# Fitting an antibody Fv to an Xcc1710-like domain

This site asks a binder to cover a nonpolar surface while accommodating the charges around it. A strand and nearby helices of the target offer phenylalanine, isoleucine, leucine and proline, but glutamates and arginines lie among them and along the rim. A side chain large enough to cover the hydrophobic part can also crowd a loop or cut a charge off from water.

Target sequence: MKLHQDNNDNANVVTGYGDDHIMVNKLRHDGNLILTADSIHAPWAPLVRGDLVALSAEDLAAVAALRPEIIIVGTGRRQRFPAPVLLRPLIEARIGFEFMDLAAACRTYNILVAEGRAVALALLFESAP

Starting Fv: VH: QVQLQESGPGLVKPSETLSLTCTVSGFSKSSSGTHWVRQAPGKGLEWLGVIFPKGFTNYNTPFTSRLTISVDTSKNQFSLKLSSVTAADTAVYYCARSIFFLIDHWGQGTLVTVSS VL: EIVLTQSPDFQSVTPKEKVTITCRASQSVAFYIHWYQQKPDQSPKLLIKHFFFLESGIPSRFSGSGSGTDFTLTINSLEAEDAATYYCQQAGIFFSTFGQGTKLEIK

This is the structural model for those sequences.
């Protein structure tokens, strides 16, 4: 999948993606990662897959440490949801969160970056790169 | 501390355009969306759409051809225009604020009657 | 599109009773269900966020539960002031959908 590039003013935007990678400003990045408008963090949660079975509070804490307004977790080909107990610290810290399939997560991230939101995109792929 | 106030004509003729303004006051971060929700007399809440401060909008599917939501950030004002109205568009219209995805503040609402 | 169906549409209730209202989503919405109370001639008021967490200032007799597609709002010992219409809401960042409402009246 390839997304049209709408803005190239230094912000990291998703310009494409596949089953094991994303394209950030036309550059390929393999495997799970965290993306913000000004940073890329990899590796992140390298043993976790889109089914969320191995997702931990420590994995989410790494995303929250970037102090985003909202965290968008991409869960691969399907939307999947973690155990609600993992979300309590985010709710108490008033950090927004959404869990979406990969395509929706990338589109939502790009929209929020264009709106100037402090968004973190945390991607979990279906397979290891 | 955040307050929303709807304003506009209470009576609109069929086939004309319903036009409302929502003025937002109090502390406001740029992370919030402004929603329009309506409620026909004796009926439930119906979400119409949302706008974010830099102009991103999303509309409920039945309204995409008739609805325009806009923002004037210099006045902290949000506008709703609904074209080609009929009696079915008679409702109380609310503007509301969300922090991210949670609507946490509602205006008092304004009744708009569509009648000849 | 997600459709939320509440049950019942209307219930006549007695003070001190336990009241349960259900909300069923046409597809999984997980923790994106919120509950609102609307008294006559008033704007809606947020009661419960993320199906489970009480909003600040809401009495502890209100609670929420559920999973997947089935969610409940419970009023554990009803008070006369709880007579109102209750709405469940599914909300994403860019969209929102409400259930049709459940009206509670005091006998």
């Amino acid at each position: 999948m390839k997304l049209h590039q709408d803005n190239n003013d230094n912000a990291n935007v998703v310009t494409g993606y596949g089953d094991d990678h994303i394209m950030v400003n036309k550059l390929r990045h393999d495997g799970n990662l965290i993306l913000t408008a000004d940073s890329i963090h990899a590796p992140w949660a390298p043993l976790v897959r889109g089914d969320l079975v191995a997702l931990s509070a420590e994995d989410l804490a790494a995303v929250a440490a970037l102090r985003p307004e909202i965290i968008i977790v991409g869960t691969g080909r399907r939307q999947r949801f973690p155990a609600p107990v993992l979300l309590r610290p985010l709710i108490e810290a008033r950090i927004g969160f959404e869990f979406m399939d990969l395509a929706a997560a990338c589109r939502t991230y790009n929209i929020l970056v264009a709106e100037g939101r402090a968004v973190a995109l945390a991607l979990l792929f279906e397979s290891a790169p | 501390q955040v307050q929303l106030q709807e304003s506009g004509p209470g009576l609109v003729k069929p086939s004309e355009t319903l036009s409302l303004t929502c003025t937002v006051s109090g502390f406001s971060k740029s992370s919030s969306g402004t929603h329009w929700v309506r409620q026909a007399p004796g009926k439930g809440l119906e979400w119409l759409g949302v706008i974010f401060p830099k102009g991103f909008t999303n509309y409920n599917t039945p309204f995409t051809s008739r609805l325009t939501i806009s923002v004037d950030t210099s006045k902290n004002q949000f506008s709703l225009k609904l074209s080609s109205v009929t009696a079915a568009d008679t409702a109380v219209y609310y503007c509301a604020r969300s922090i991210f995805f949670l609507i946490d503040h509602w205006g008092q609402g304004t009744l708009v009657t569509v009648s000849s | 599109e997600i459709v939320l169906t509440q049950s019942p549409d209307f219930q006549s209730v007695t003070p001190k009773e336990k009241v349960t209202i259900t909300c069923r989503a046409s597809q999984s919405v997980a923790f994106y269900i919120h509950w609102y109370q609307q008294k006559p001639d008033q704007s809606p008021k947020l009661l419960i966020k993320h199906f489970f967490f009480l909003e600040s200032g809401i009495p502890s007799r209100f609670s929420g539960s559920g999973s997947g597609t089935d969610f409940t709002l419970t009023i554990n010992s009803l008070e006369a002031e709880d007579a109102a219409t209750y709405y469940c809401q599914q909300a994403g960042i860019f969209f929102s959908t409400f259930g049709q409402g459940t009206k509670l009246e005091i006998k």

All structures here are predicted, and designs are ranked by a computational score, not by experiment. Positions count from 1 along each sequence, not by Kabat or IMGT. Residues labelled heavy or light belong to the binder. Close-ups show the old side chain in gray, the new one in orange and target residues in blue.

## 1. Heavy N58R

Replacing heavy Asn58 with arginine ranked worse than the start. This CDR-H2 asparagine had no consistent contact with the target, so there was no obvious interaction to lose. Even so, the variant with the longer, positively charged side chain could not be placed confidently. The contacts do not explain why.

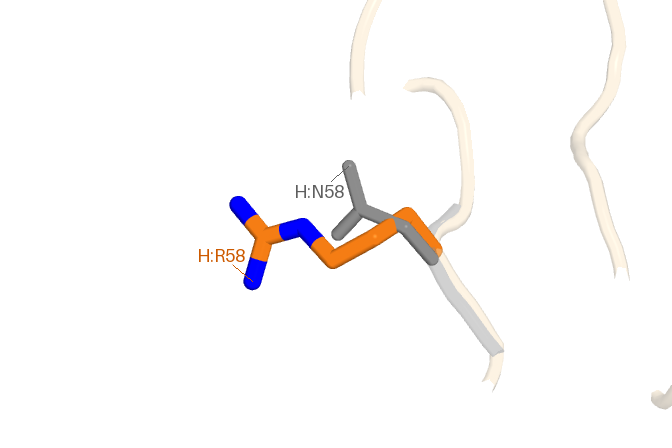
Heavy N58R, with no target residue near enough to be drawn. Throughout, dashed lines are the polar contacts of just the one model drawn; the description keeps to bonds found in a majority of the models.

## 2. Light F52H and F53I

Changing two CDR-L2 neighbors, F52H and F53I, ranked far worse than the start. Light Phe52 only grazed target Arg88, whereas light Phe53 lay against Arg88 and Ile91 on a target helix. The variant had no reliable pose. A flat ring can cover both an arginine and an aliphatic neighbor, which the smaller, branched isoleucine may do less well, but the histidine could share the blame.

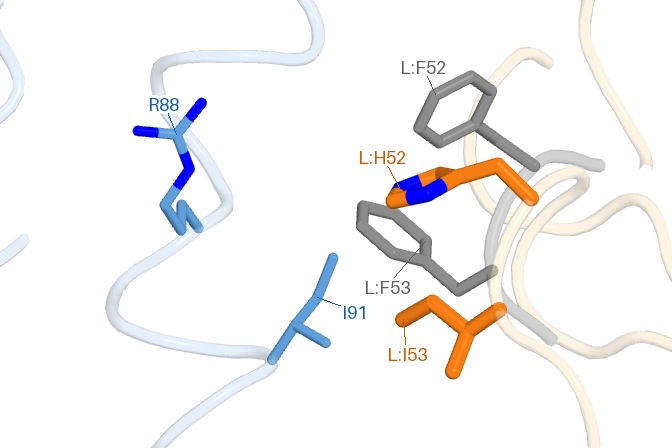
Light F53I and F52H beside target Arg88 and Ile91.

## 3. Heavy F52Y

Adding a hydroxyl to heavy Phe52 through F52Y ranked far worse than the start. The original CDR-H2 ring packed against target Glu115, and with tyrosine the prediction no longer settled on a convincing complex. A hydroxyl needs both room and a hydrogen-bond partner, and the starting arrangement may not have supplied them.

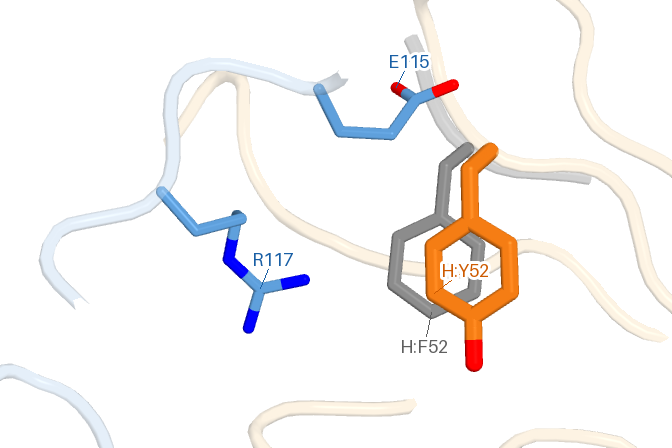
Heavy F52Y near target Glu115 and Arg117.

## 4. Heavy F52Y and P53N

Pairing F52Y with P53N also ranked far worse than the start. Heavy Pro53 had just brushed target Glu115, the residue on which heavy Phe52 rested. Asparagine relaxes proline's backbone restriction and adds a polar amide, yet the placement remained uncertain. It did not rescue the tyrosine, and any cost of its own cannot be separated out.

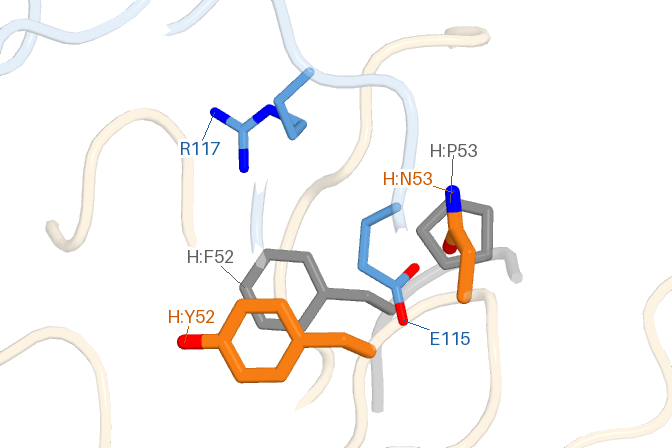
Heavy F52Y and P53N with target Glu115 and Arg117.

## 5. Heavy F52R and G55Y

The combination of F52R and G55Y ranked far worse than the start. Both CDR-H2 positions had engaged target Glu115, heavy Phe52 by packing and heavy Gly55 through a backbone hydrogen bond. Arginine looks like a natural partner for glutamate, but no trustworthy pose emerged to support that pairing. Losing the ring could be responsible, as could forcing tyrosine into a place shaped around glycine.

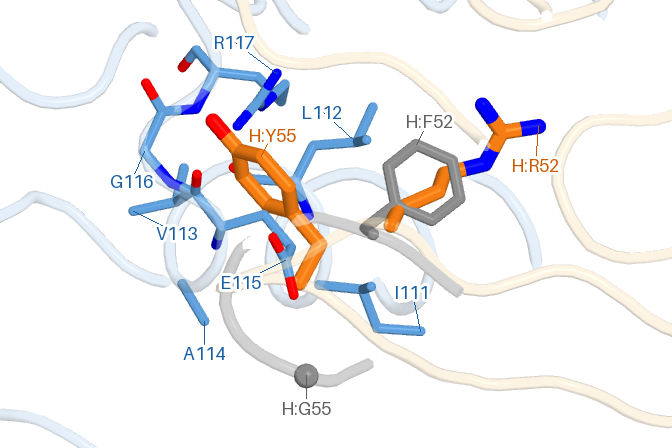
Heavy G55Y and F52R laid onto the earlier design's pose, with target residues Ile111 through Arg117.

## 6. Light Y32A

Trimming light Tyr32 to alanine ranked about the same, and the start remained the best. The CDR-L1 tyrosine had packed on target Phe81 and Glu98 and hydrogen-bonded to the backbone of target Phe99. Alanine kept no persistent contact, and the backbone of light Ile93 lost its hydrogen bond to target Glu98. Meanwhile, heavy Phe101 reached target Ile70. Either that packing compensated or the tyrosine contributed less than its contacts suggest.

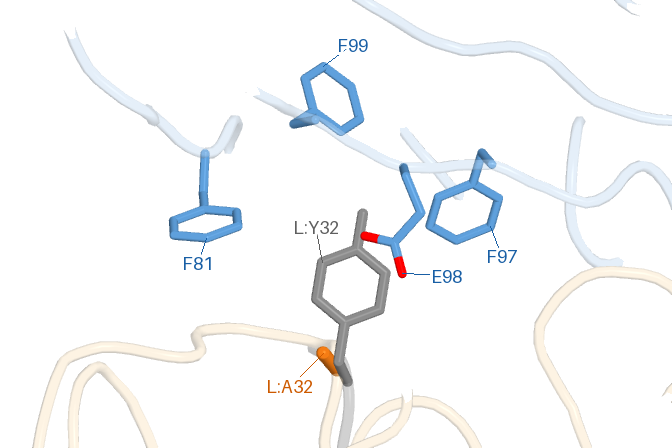
Light Y32A with target Phe81, Phe97, Glu98 and Phe99.

## 7. Heavy F101K and light A30M

Heavy F101K with light A30M ranked worse than the start. In CDR-H3, heavy Phe101 had covered Gly96 and Phe97 of the target strand, while light Ala30 in CDR-L1 touched target Phe81. Neither replacement could be located with confidence. Putting a charged lysine on that nonpolar patch is a plausible cause, although the methionine was not tested alone.

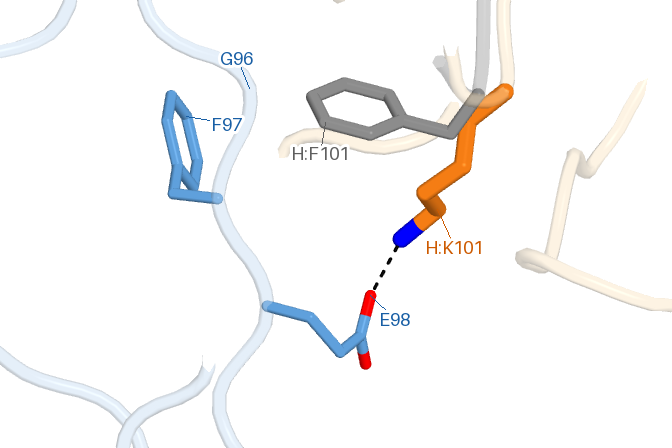
Heavy F101K beside target Gly96, Phe97 and Glu98.

## 8. Heavy F52H and F56S

Making CDR-H2 more polar with F52H and F56S ranked worse than the start. Both phenylalanines had packed on target Glu115. Heavy Phe56 also met target Ile111 and used its backbone to hydrogen-bond to the glutamate. The variant's docking was uncertain, perhaps because smaller polar groups leave the isoleucine and the glutamate's carbon chain poorly covered.

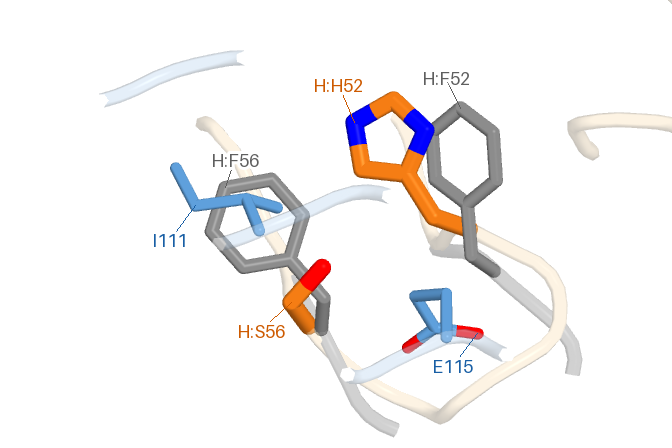
Heavy F56S and F52H laid onto the earlier design's pose, with target Ile111 and Glu115.

## 9. Heavy F100G and light A30Q

Heavy F100G with light A30Q ranked far better than the start and became the new best. Heavy Phe100 in CDR-H3 had pressed on target Glu69 and Gly96, whereas glycine scarcely touched the latter. Light Gln30 kept alanine's contact with target Phe81.

Around them, new packing appeared between heavy Phe101 and target Ile70, light Tyr32 and target Phe97, and light Lys49 and target Ile91. Light Ile93 gave up target Ile70. Removing a bulky ring beside a carboxylate may have let the neighbors settle, but the glutamine could also have contributed.

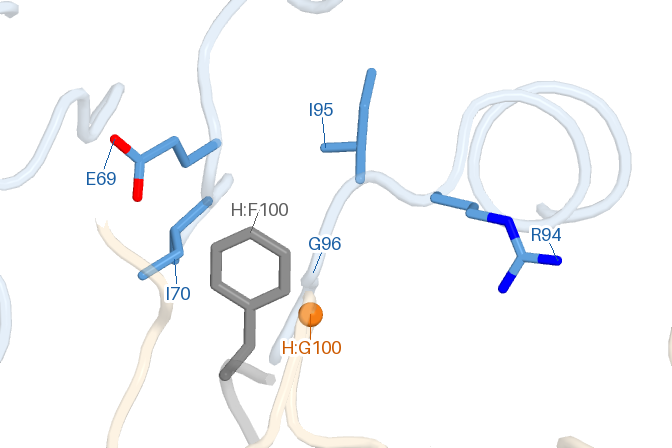
Heavy F100G with target Glu69, Ile70, Arg94, Ile95 and Gly96.

## 10. Heavy P53L and light I93F

Heavy P53L with light I93F ranked far worse than the trial 9 design. In CDR-L3, light Phe93 retained the backbone hydrogen bond to target Glu98 and the packing on target Met100 and Thr108, but traded packing on Glu98 for Leu112.

Heavy Leu53 made a backbone hydrogen bond to target Glu115, which proline had barely reached. Heavy Lys54 picked up target Ala114, and heavy Ser31 packed on target Arg117. However, heavy Gly55 and Phe56 lost their hydrogen bonds to target Glu115, and Phe56 also stopped packing there. This CDR-H2 rearrangement may have cost more than it supplied, though neither edit was isolated.

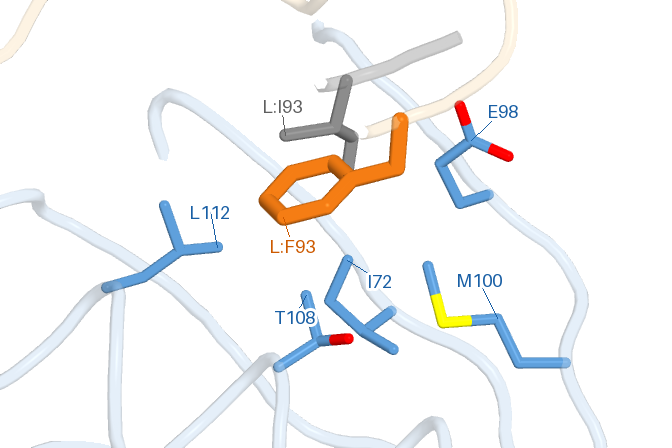
Light I93F among target Ile72, Glu98, Met100, Thr108 and Leu112.

## 11. Heavy F52Y

Made on the trial 9 design, F52Y ranked better and took the lead. Where phenylalanine had packed on target Glu115, tyrosine lay against target Arg117, whose flat guanidinium group suits an aromatic partner. Heavy Lys54 moved from target Glu115 to Gly116, and heavy Ser31 exchanged a backbone hydrogen bond to target Arg117 for packing on target Glu69. Heavy Asp104 gained a salt bridge with target Arg94.

This same substitution ranked far worse in trial 3. The two intervening edits apparently allowed a shifted pose that accommodates the hydroxyl.

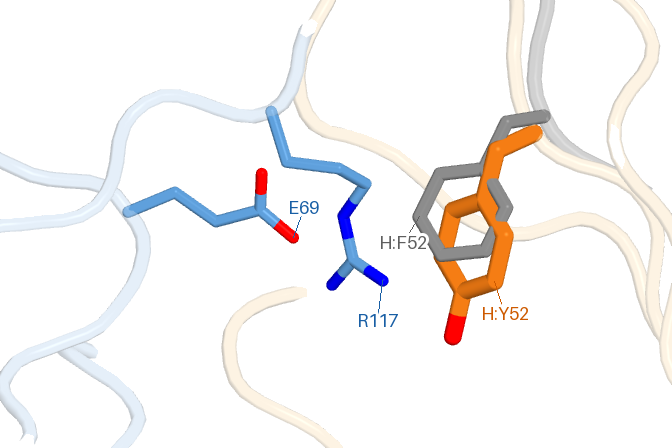
Heavy F52Y with target Glu69 and Arg117, the old binder laid onto the new pose.

## 12. Light E55W

Replacing light Glu55 with tryptophan ranked far worse than the trial 11 design. This CDR-L2 glutamate had formed a salt bridge with target Arg94, and the variant gave no dependable pose. Tryptophan can stack on arginine, but it cannot balance the charge and needs much more room. Either difference could account for the drop.

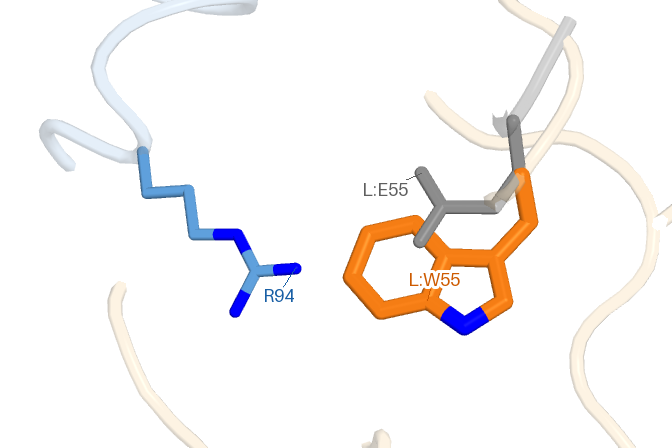
Light E55W beside target Arg94.

## 13. Light F94I

Light F94I ranked far worse than the trial 11 design. The CDR-L3 phenylalanine had spanned Thr108, Ile111 and Leu112 on a target helix, while isoleucine made no lasting contact. A new hydrogen bond from light Tyr32 to target Glu98 did not make up the difference. Since both side chains are hydrophobic, this single edit suggests that the ring's reach and shape matter.

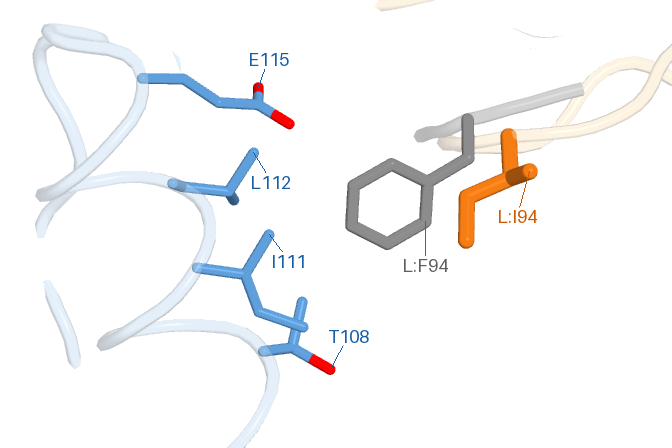
Light F94I with target Thr108, Ile111, Leu112 and Glu115.

## 14. Light F31W and I93E

Light F31W with I93E ranked far worse than the trial 11 design. In CDR-L1, tryptophan kept phenylalanine's contacts with target Phe81, Pro82, Pro84 and Leu87 but missed Phe97. Light Ile93 had packed on target Ile72, Glu98 and Leu112. Its replacement packed on target Met100 and made a backbone hydrogen bond to Glu98.

Despite some gains elsewhere, light Tyr32 also lost target Phe97, and heavy Phe101 lost target Gly96. Poorer coverage of the strand and an added negative charge near target Glu98 are both plausible causes.

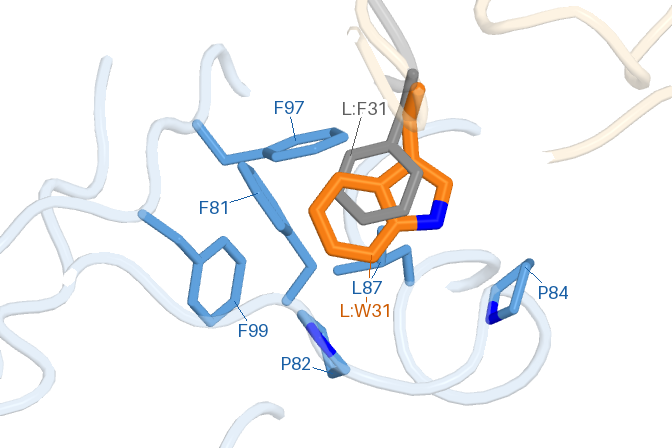
Light F31W with target Phe81, Pro82, Pro84, Leu87, Phe97 and Phe99.

## 15. Heavy S31R and light F31I

Heavy S31R with light F31I ranked better than the trial 11 design and replaced it. In CDR-H1, heavy Arg31 preserved serine's packing on target Glu69 and added a hydrogen bond to the backbone of target Arg67. Light Ile31 let go of target Pro82 and Leu87 but retained Phe81, Pro84 and Phe97. Light Lys49, a framework residue, gained a salt bridge with target Glu92. The added polar contacts may outweigh the reduced packing, though neither edit can take sole credit.

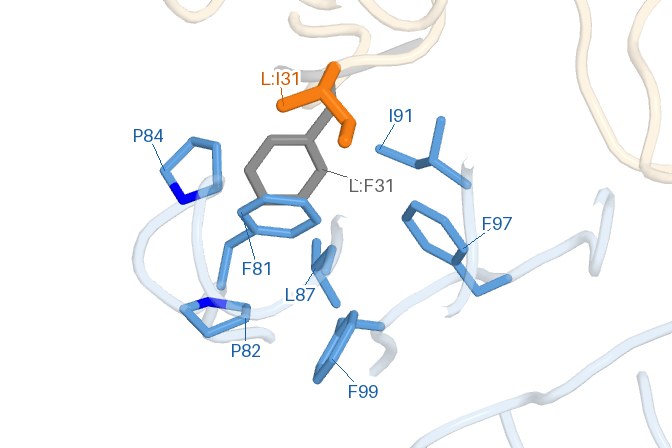
Light F31I with target Phe81, Pro82, Pro84, Leu87, Ile91, Phe97 and Phe99.

## 16. Heavy G100H and light Q30M

Heavy G100H with light Q30M ranked far worse than the trial 15 design. Heavy Gly100 had sat lightly against target Glu69, Arg94, Ile95 and Gly96, and light Gln30 had packed on target Phe81. The variant could not be docked convincingly. Returning a ring to this close approach may crowd it, consistent with trial 9. However, both variants with methionine at light position 30 ranked lower, so that change remains a suspect too.

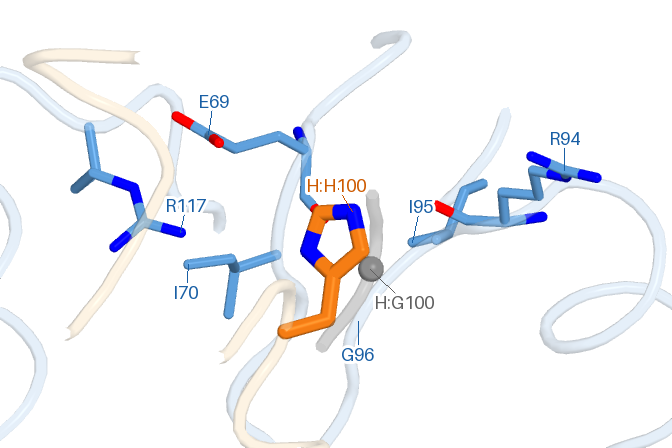
Heavy G100H with target Glu69, Ile70, Arg94, Ile95, Gly96 and Arg117.

## What this target wants from a binder

The best design overall came from trial 15 and ranked far better than the start, with a confidently predicted interface. It carries heavy S31R, F52Y and F100G together with light A30Q and F31I.

Final Fv: VH: QVQLQESGPGLVKPSETLSLTCTVSGFSKSRSGTHWVRQAPGKGLEWLGVIYPKGFTNYNTPFTSRLTISVDTSKNQFSLKLSSVTAADTAVYYCARSIGFLIDHWGQGTLVTVSS VL: EIVLTQSPDFQSVTPKEKVTITCRASQSVQIYIHWYQQKPDQSPKLLIKHFFFLESGIPSRFSGSGSGTDFTLTINSLEAEDAATYYCQQAGIFFSTFGQGTKLEIK

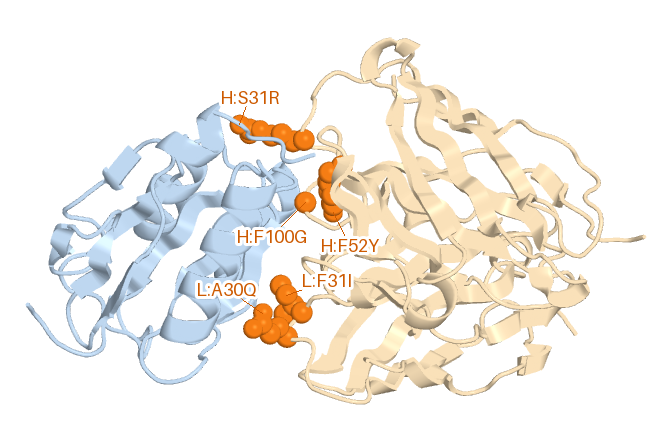
The whole final complex, with the target pale blue, the binder pale orange and side chains that differ from the start as orange spheres.

The predictions favor well-fitted hydrophobic side chains over the target's strands and helices. The clearest case is the ring of light Phe94 on target Thr108, Ile111 and Leu112. Heavy Phe101 on target Ile70, Gly96 and Phe97, light Phe53 on target Arg88 and Ile91, and heavy Phe56 on target Glu115 also look worth keeping, though they were changed only in pairs. Isoleucine suffices at light positions 31 and 93, while light Tyr32 was dispensable in the starting design.

At the rim, the favored arrangement gives charged residues suitable partners. Light Glu55 and heavy Asp104 pair with target Arg94, light Lys49 pairs with target Glu92, and heavy Arg31 reaches the target loop containing Arg67 and Glu69. Heavy position 52 favors an aromatic ring, with tyrosine preferred only after heavy Gly100 and light Gln30 were in place.

The rankings argue against bulk at heavy position 100, new charges at heavy 101 or light 93, and removal of the light Phe94 ring or the light Glu55 carboxylate. Only those last two warnings rest on single edits, making them the firmest guides to what the predictions favor here.